Replacements in an antibody Fv directed at an ArsR-type domain

The target is an HTH arsR-type domain-containing protein from Bacteroidota. Its site combines a helical face, neighbouring strands rich in tyrosine, and an acidic loop carrying a methionine.

Target sequence: MEVEKGKTAKYLREKLGGIPGQAKEQLKEFNQQKKKITEALKEEELTVKQLAEKLEMPSHEVMYYLSSLVKYGQVLVGDIDDMDEYYTYKLNK

Starting Fv: VH: QVQLVQSGAEVKKPGASVKVSCKASGYTDDDYFIHWVRQAPGQGLEWMGRIDFFLGLTKYAPRLQDRVTMTRDTSTSTVYMELSSLRSEDTAVYYCARKVDPASQYWGQGTTVTVSS VL: DVVMTQSPLSLPVTLGQPASISCKSSQSLLKSNGRNYLNWFQQRPGQSPRRLIYEASKRGSGVPDRFSGSGSGTDFTLKISRVEAEDVGVYYCMQIRQAPHTFGQGTRLEIK

H: and L: mark the binder's heavy and light chains, and unprefixed residues belong to the target. Numbering is sequential along each chain. All structures and binding changes are computed, and none is confirmed by measurement.

At the start, the heavy chain covers M63, Y87 and E85, while the light chain gathers around M83. Each step is made from and compared with the parent sequence, the best design so far.

With H:D31->N/L:I96->V, predicted affinity rises. In CDR-H1, the neutral amide keeps the aspartate's contacts with M63 and Y86 but leaves V48. In CDR-L3, valine meets M83 as isoleucine does. Shedding a negative charge near an acidic site may help, though neither replacement is isolated. Both enter the parent sequence.

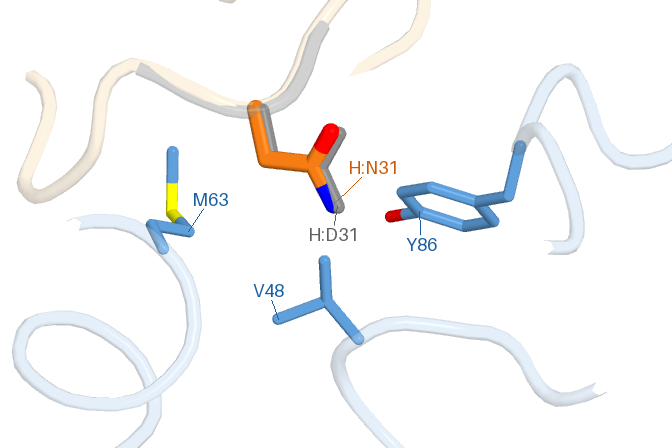
H:D31->N beside V48, M63 and Y86, with the old side chain gray, the new one orange and target residues blue. In every panel, a dashed line is a polar contact in that particular model; the text counts only contacts that most of the models share.

Provided H:D30->L/H:N31->Q/H:L57->I/L:E55->S is present, the binder's hold is expected to loosen. H:L30 and H:Q31 make no lasting contact, giving up M63 and, at H:31, Y86. In CDR-H2, H:I57 keeps V77 but cedes Y87 to H:L55, and in CDR-L2 the short serine only grazes M83. Thinner packing is a plausible cause.

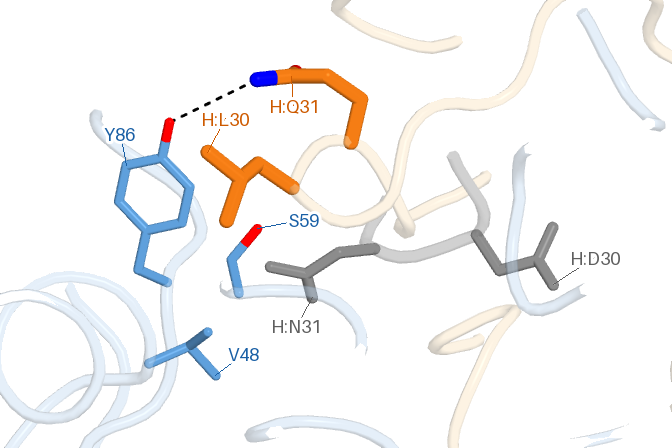
H:N31->Q and H:D30->L near V48, S59 and Y86, with the old binder laid onto the new pose.

For H:N31->W, computed binding shows a loss relative to the parent sequence. The indole retains M63 and Y86 and reaches V48, while hydrogen bonds appear elsewhere to Y87 and D82. These added contacts do not explain the loss.

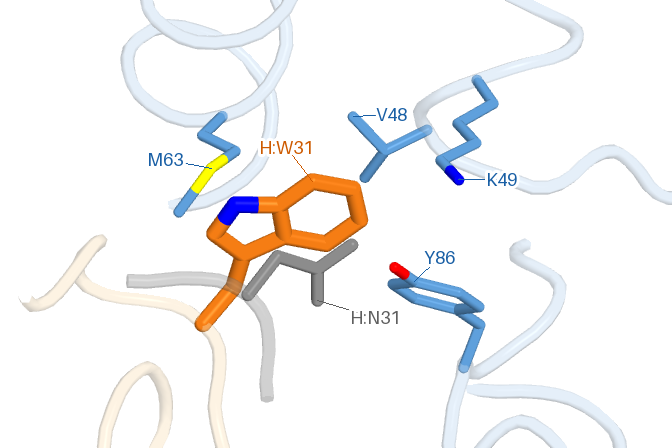
H:N31->W among V48, K49, M63 and Y86.

The H:N31->F/H:R50->L variant shows reduced predicted binding. Phenylalanine keeps the asparagine's partners. In CDR-H2, however, H:R50 lies against I80 and forms a salt bridge with D82, and leucine does neither. The missing charge pair probably contributes.

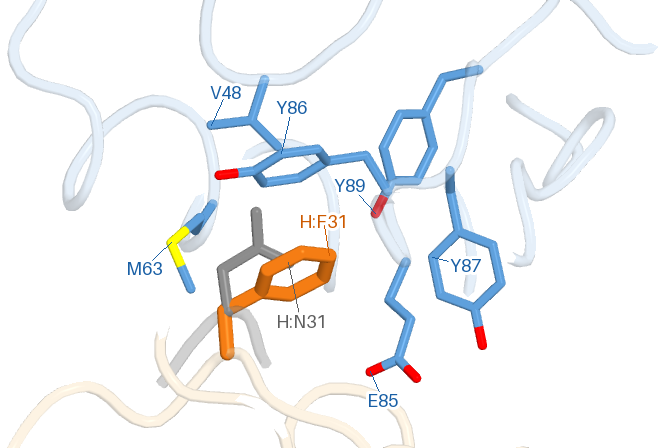
H:N31->F with V48, M63, Y86 and nearby strand residues.

Owing to H:H35->Y/L:N36->P/L:E55->D/L:R97->T, the modelled complex weakens. In CDR-H1, tyrosine preserves the histidine's hydrogen bond to E85 and also bonds to the D82 backbone. But L:D55 retreats from M83, L:T97 loses a marginal touch on D82, and L:R35, next to the new proline, loses M83 and its D81 salt bridge. The light-chain losses may outweigh the gains.

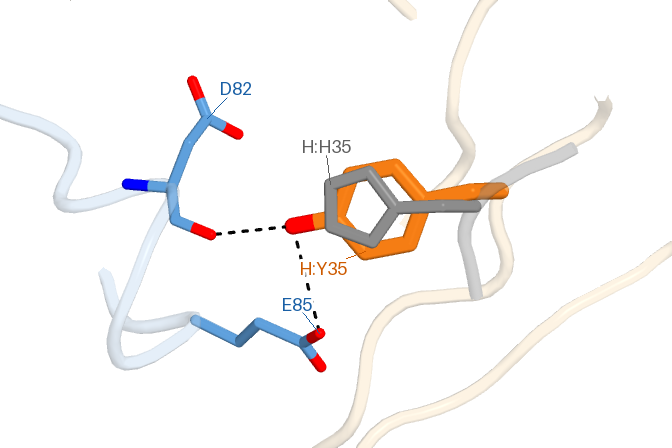
H:H35->Y beside D82 and E85.

In the H:N31->I variant, the predicted hold is weaker. The branched side chain keeps M63 and trades Y86 for V48, while H:L55 shifts from Y89 to Y87. Together with the tryptophan result, this suggests that H:31 suits a small polar residue better than a hydrophobic one.

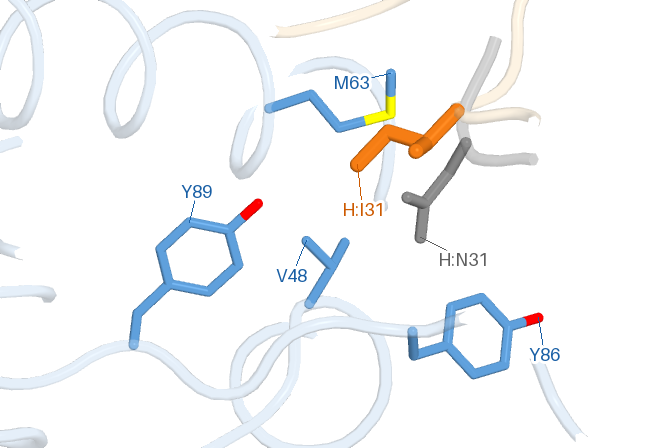
H:N31->I among V48, M63, Y86 and Y89.

With H:F33->I/H:R50->M/H:F54->Y/L:Y54->F, predicted affinity falls. Without its ring, H:33 keeps I80 and E85 but loses Y87. Methionine retains I80 but cannot pair with the charge of D82. H:Y54 stays on M63 and hydrogen-bonds to S67, and framework position L:54 still only brushes M83. The lost ring and salt bridge are the likeliest costs.

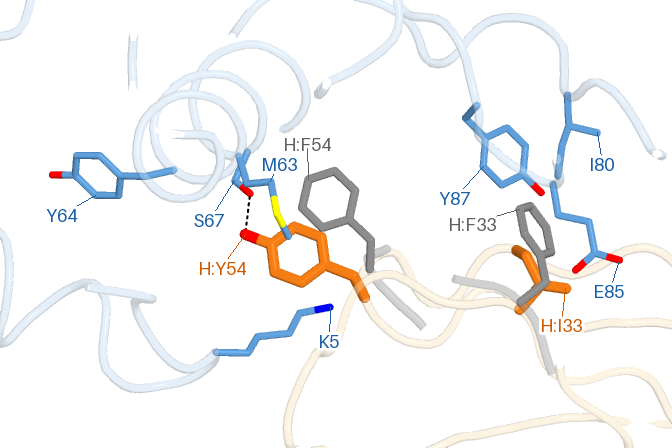
H:F54->Y and H:F33->I with M63, S67, I80, E85 and Y87.

Provided H:F54->S/L:L38->V is present, the hold is expected to loosen sharply. The CDR-H2 phenyl ring rests on helical M63 and S67, whereas serine reaches neither, and H:N31 also loses M63 and Y86. L:38 remains peripheral to M83. The ring may therefore anchor this side of the interface, though it is not replaced alone.

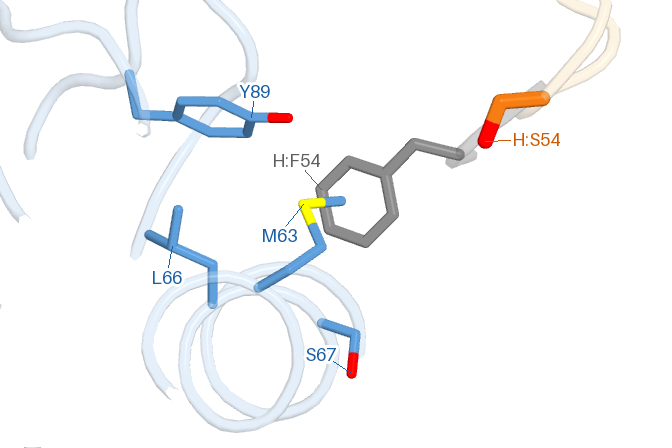
H:F54->S facing M63, L66, S67 and Y89.

For H:H35->N, computed binding is about level with the parent sequence. Asparagine keeps the hydrogen bond to E85 without the histidine's packing, which suggests that the polar contact matters more than the ring. The parent sequence retains histidine.

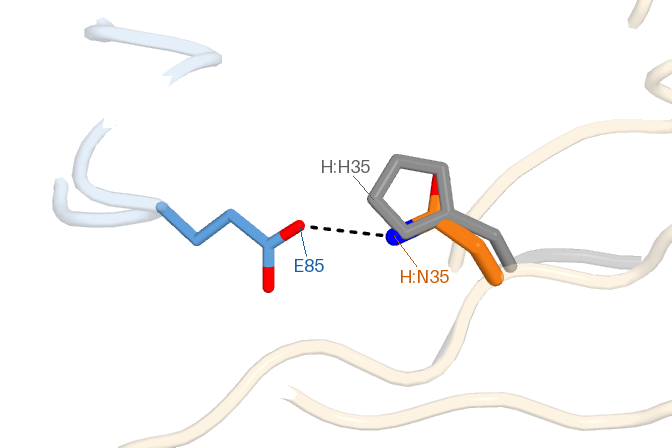
H:H35->N beside E85.

The H:N31->V/L:Y37->H/L:N39->M/L:E55->L variant shows reduced binding in the prediction. Valine keeps M63 but loses Y86. In CDR-L1, histidine preserves the tyrosine's hydrogen bond to D81 and methionine closes on M83, which L:55 still contacts. New polar contacts also form to D81 and D82, so apart from Y86 the contacts offer little explanation.

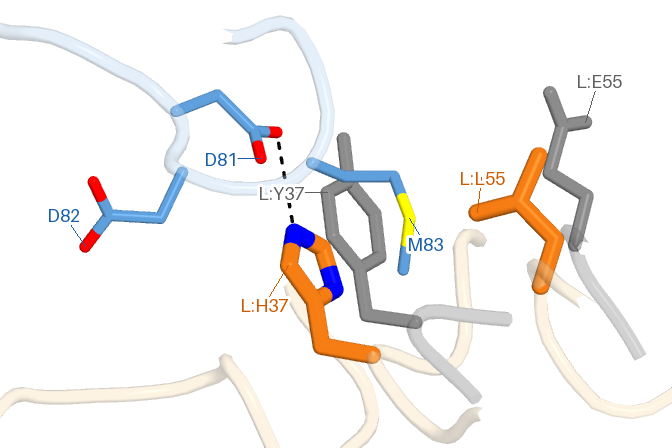
L:Y37->H and L:E55->L around D81, D82 and M83.

Owing to H:D30->W/H:K99->Q/L:N36->F/L:Y37->T, the complex is predicted to weaken. In CDR-H3, glutamine keeps E85 and the M83 backbone but loses the lysine's packing and backbone hydrogen bond at D84. Threonine keeps M83 but lets go of D81. The new aromatics stay marginal, so a poorer grip on the acidic stretch may be responsible.

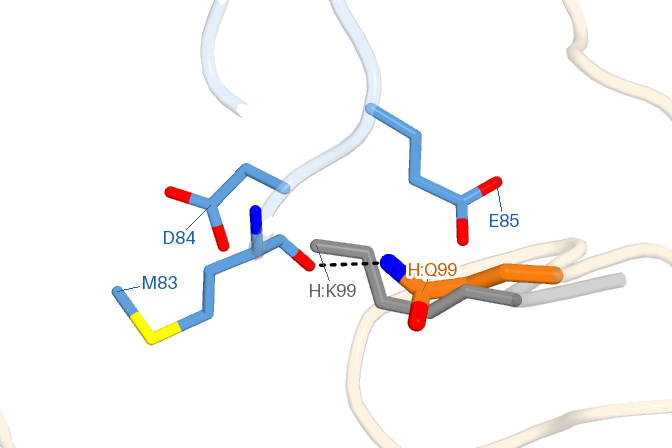
H:K99->Q beside M83, D84 and E85.

In the H:N31->W/H:F33->K/H:L57->W/L:Y37->F variant, the predicted hold is far weaker. No reliable arrangement of the complex emerges, so new contacts cannot be read. Chemically, the replacements put a charge where a ring meets I80 and Y87, add bulk near M63 and V77, and remove the hydroxyl available to D81.

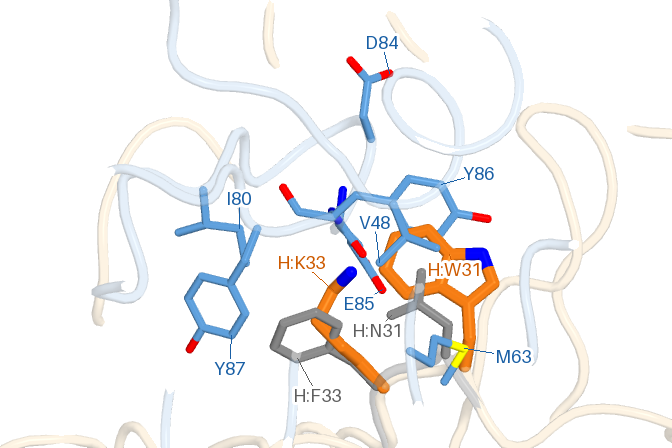
H:N31->W and H:F33->K near M63, I80, E85, Y86 and Y87, with the variant laid onto the earlier design's pose.

With H:N31->R/H:F54->M/L:V96->T/L:R97->K, predicted affinity falls steeply. Arginine keeps M63 and Y86, but methionine holds only M63, losing the ring's contact with S67. In CDR-L3, polar threonine merely skims M83 and lysine slips away from D82. Poorer nonpolar packing at both the helix and the loop may account for the drop.

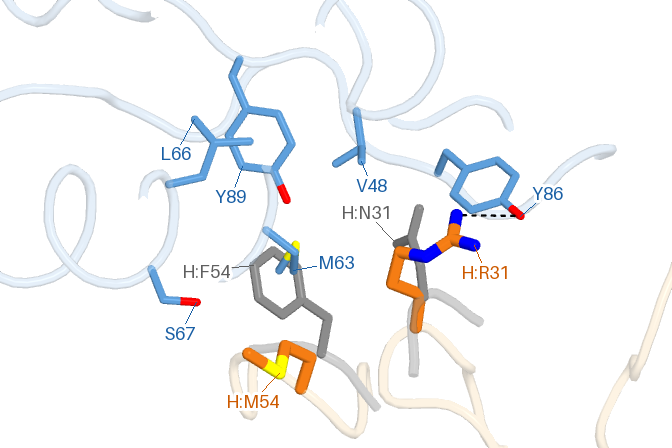
H:N31->R and H:F54->M with V48, M63, L66, S67, Y86 and Y89.

Provided H:D52->F is present, the hold is expected to tighten. Both side chains lie against Y87 from CDR-H2, but a phenyl ring probably suits that aromatic surface better than a carboxylate, which is costly to shield from water. The gain comes although H:L55 leaves Y89, and this lone replacement joins the parent sequence.

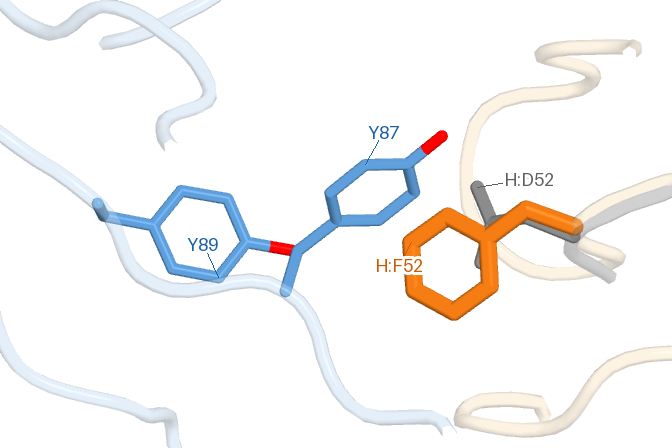
H:D52->F beside Y87 and Y89.

For H:N31->Y, the computed result is a loss of binding against the updated parent sequence. Tyrosine keeps M63 and Y86, adding V48 and a hydrogen bond to the Y87 backbone. Meanwhile H:H35 loses its packing with E85, and L:E55 with M83. Accommodating the ring may disturb the fit elsewhere.

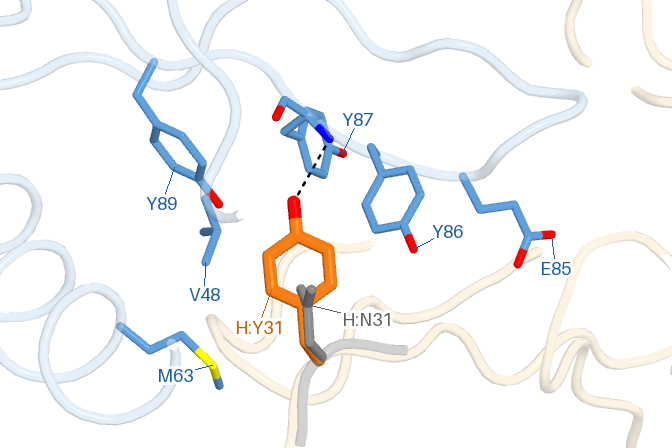
H:N31->Y near V48, M63, Y86 and Y87, with the old binder laid onto the new pose.

The H:N31->E/H:F52->N/L:N33->D/L:V96->A variant shows greatly reduced predicted binding. Glutamate trades Y86 for V48 and a hydrogen bond to Y89, and asparagine meets Y87 without a ring. Alanine loses M83 and most of its contact with D82. Both L:D33 and L:Y37 part from D81, possibly because the new carboxylate is repelled.

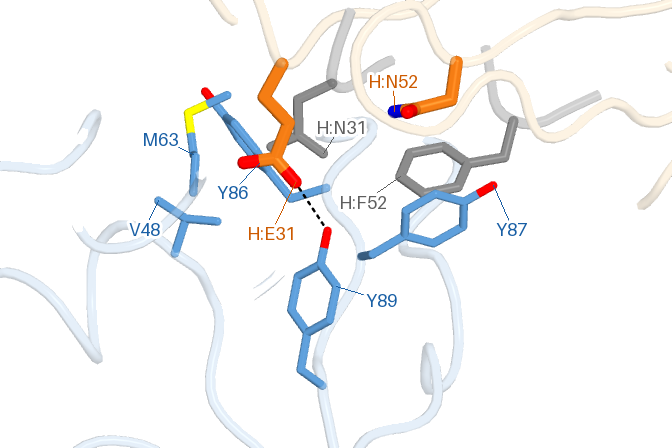
H:N31->E and H:F52->N with V48, M63, Y86, Y87 and Y89.

Owing to H:F52->Y/H:F53->V/H:K99->L/H:Q105->Y, the modelled complex strengthens. H:Y52 keeps a ring on Y87 and adds a hydrogen bond to Y89. H:L99 still lies along D84 and E85, without the lysine's backbone bond. H:53 stays off the target, and H:105 now brushes E85. On the helical face, H:D29 gains M63, H:N31 gains V48 and H:F54 gains L66. The new bond and broader packing may both help, but no replacement can be credited alone. All four are kept.

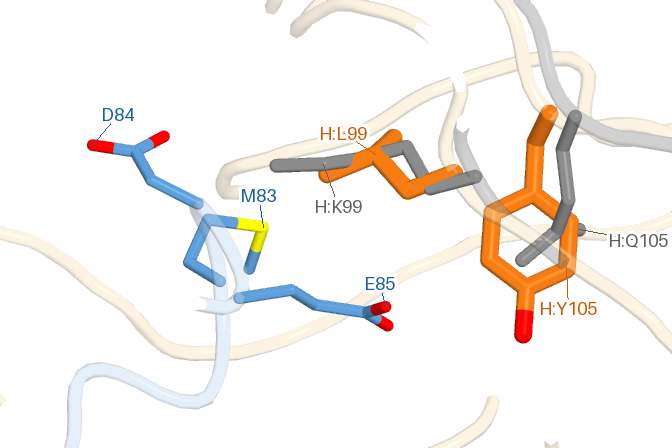
H:K99->L and H:Q105->Y beside M83, D84 and E85.

The best design overall is this variant, H:D31->N/H:D52->Y/H:F53->V/H:K99->L/H:Q105->Y/L:I96->V relative to the start, and it is predicted to bind far better than the starting Fv.

Final Fv: VH: QVQLVQSGAEVKKPGASVKVSCKASGYTDDNYFIHWVRQAPGQGLEWMGRIYVFLGLTKYAPRLQDRVTMTRDTSTSTVYMELSSLRSEDTAVYYCARLVDPASYYWGQGTTVTVSS VL: DVVMTQSPLSLPVTLGQPASISCKSSQSLLKSNGRNYLNWFQQRPGQSPRRLIYEASKRGSGVPDRFSGSGSGTDFTLKISRVEAEDVGVYYCMQVRQAPHTFGQGTRLEIK

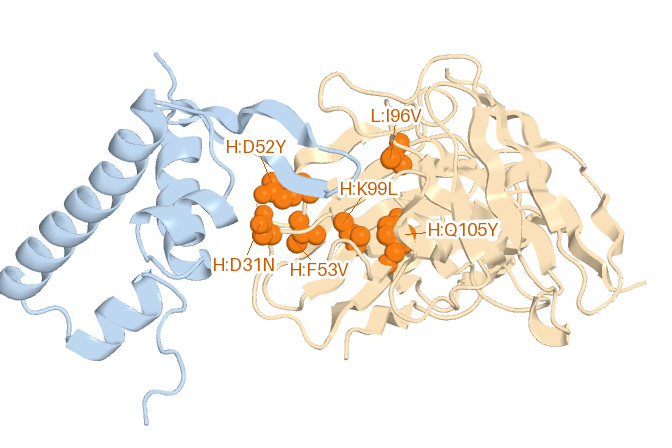
The whole final complex, with the target pale blue, the binder pale orange and side chains that differ from the start as orange spheres.

Over the helices and strands, the predictions favor aromatic side chains: H:F54 on M63, L66 and S67, H:F33 on I80 and Y87, and phenylalanine or tyrosine at H:52 on Y87. Of these, only phenylalanine at H:52 is supported by a lone replacement. At H:31 they favor small, neutral asparagine.

Around the acidic loop, they favor H:R50 paired with D82, a hydrogen-bonding histidine or asparagine at H:35 for E85, L:Y37 and L:R35 at D81, and nonpolar L:V96 against M83. H:99 appears not to need a charge, since leucine keeps the packing on D84 and E85.

They disfavor bulky or hydrophobic residues at H:31, even when these add contacts. On the less direct evidence of combined replacements, they also argue against removing the heavy-chain rings that face the target, giving up the D82 salt bridge, making L:96 polar or smaller than valine, and adding negative charge beside D81.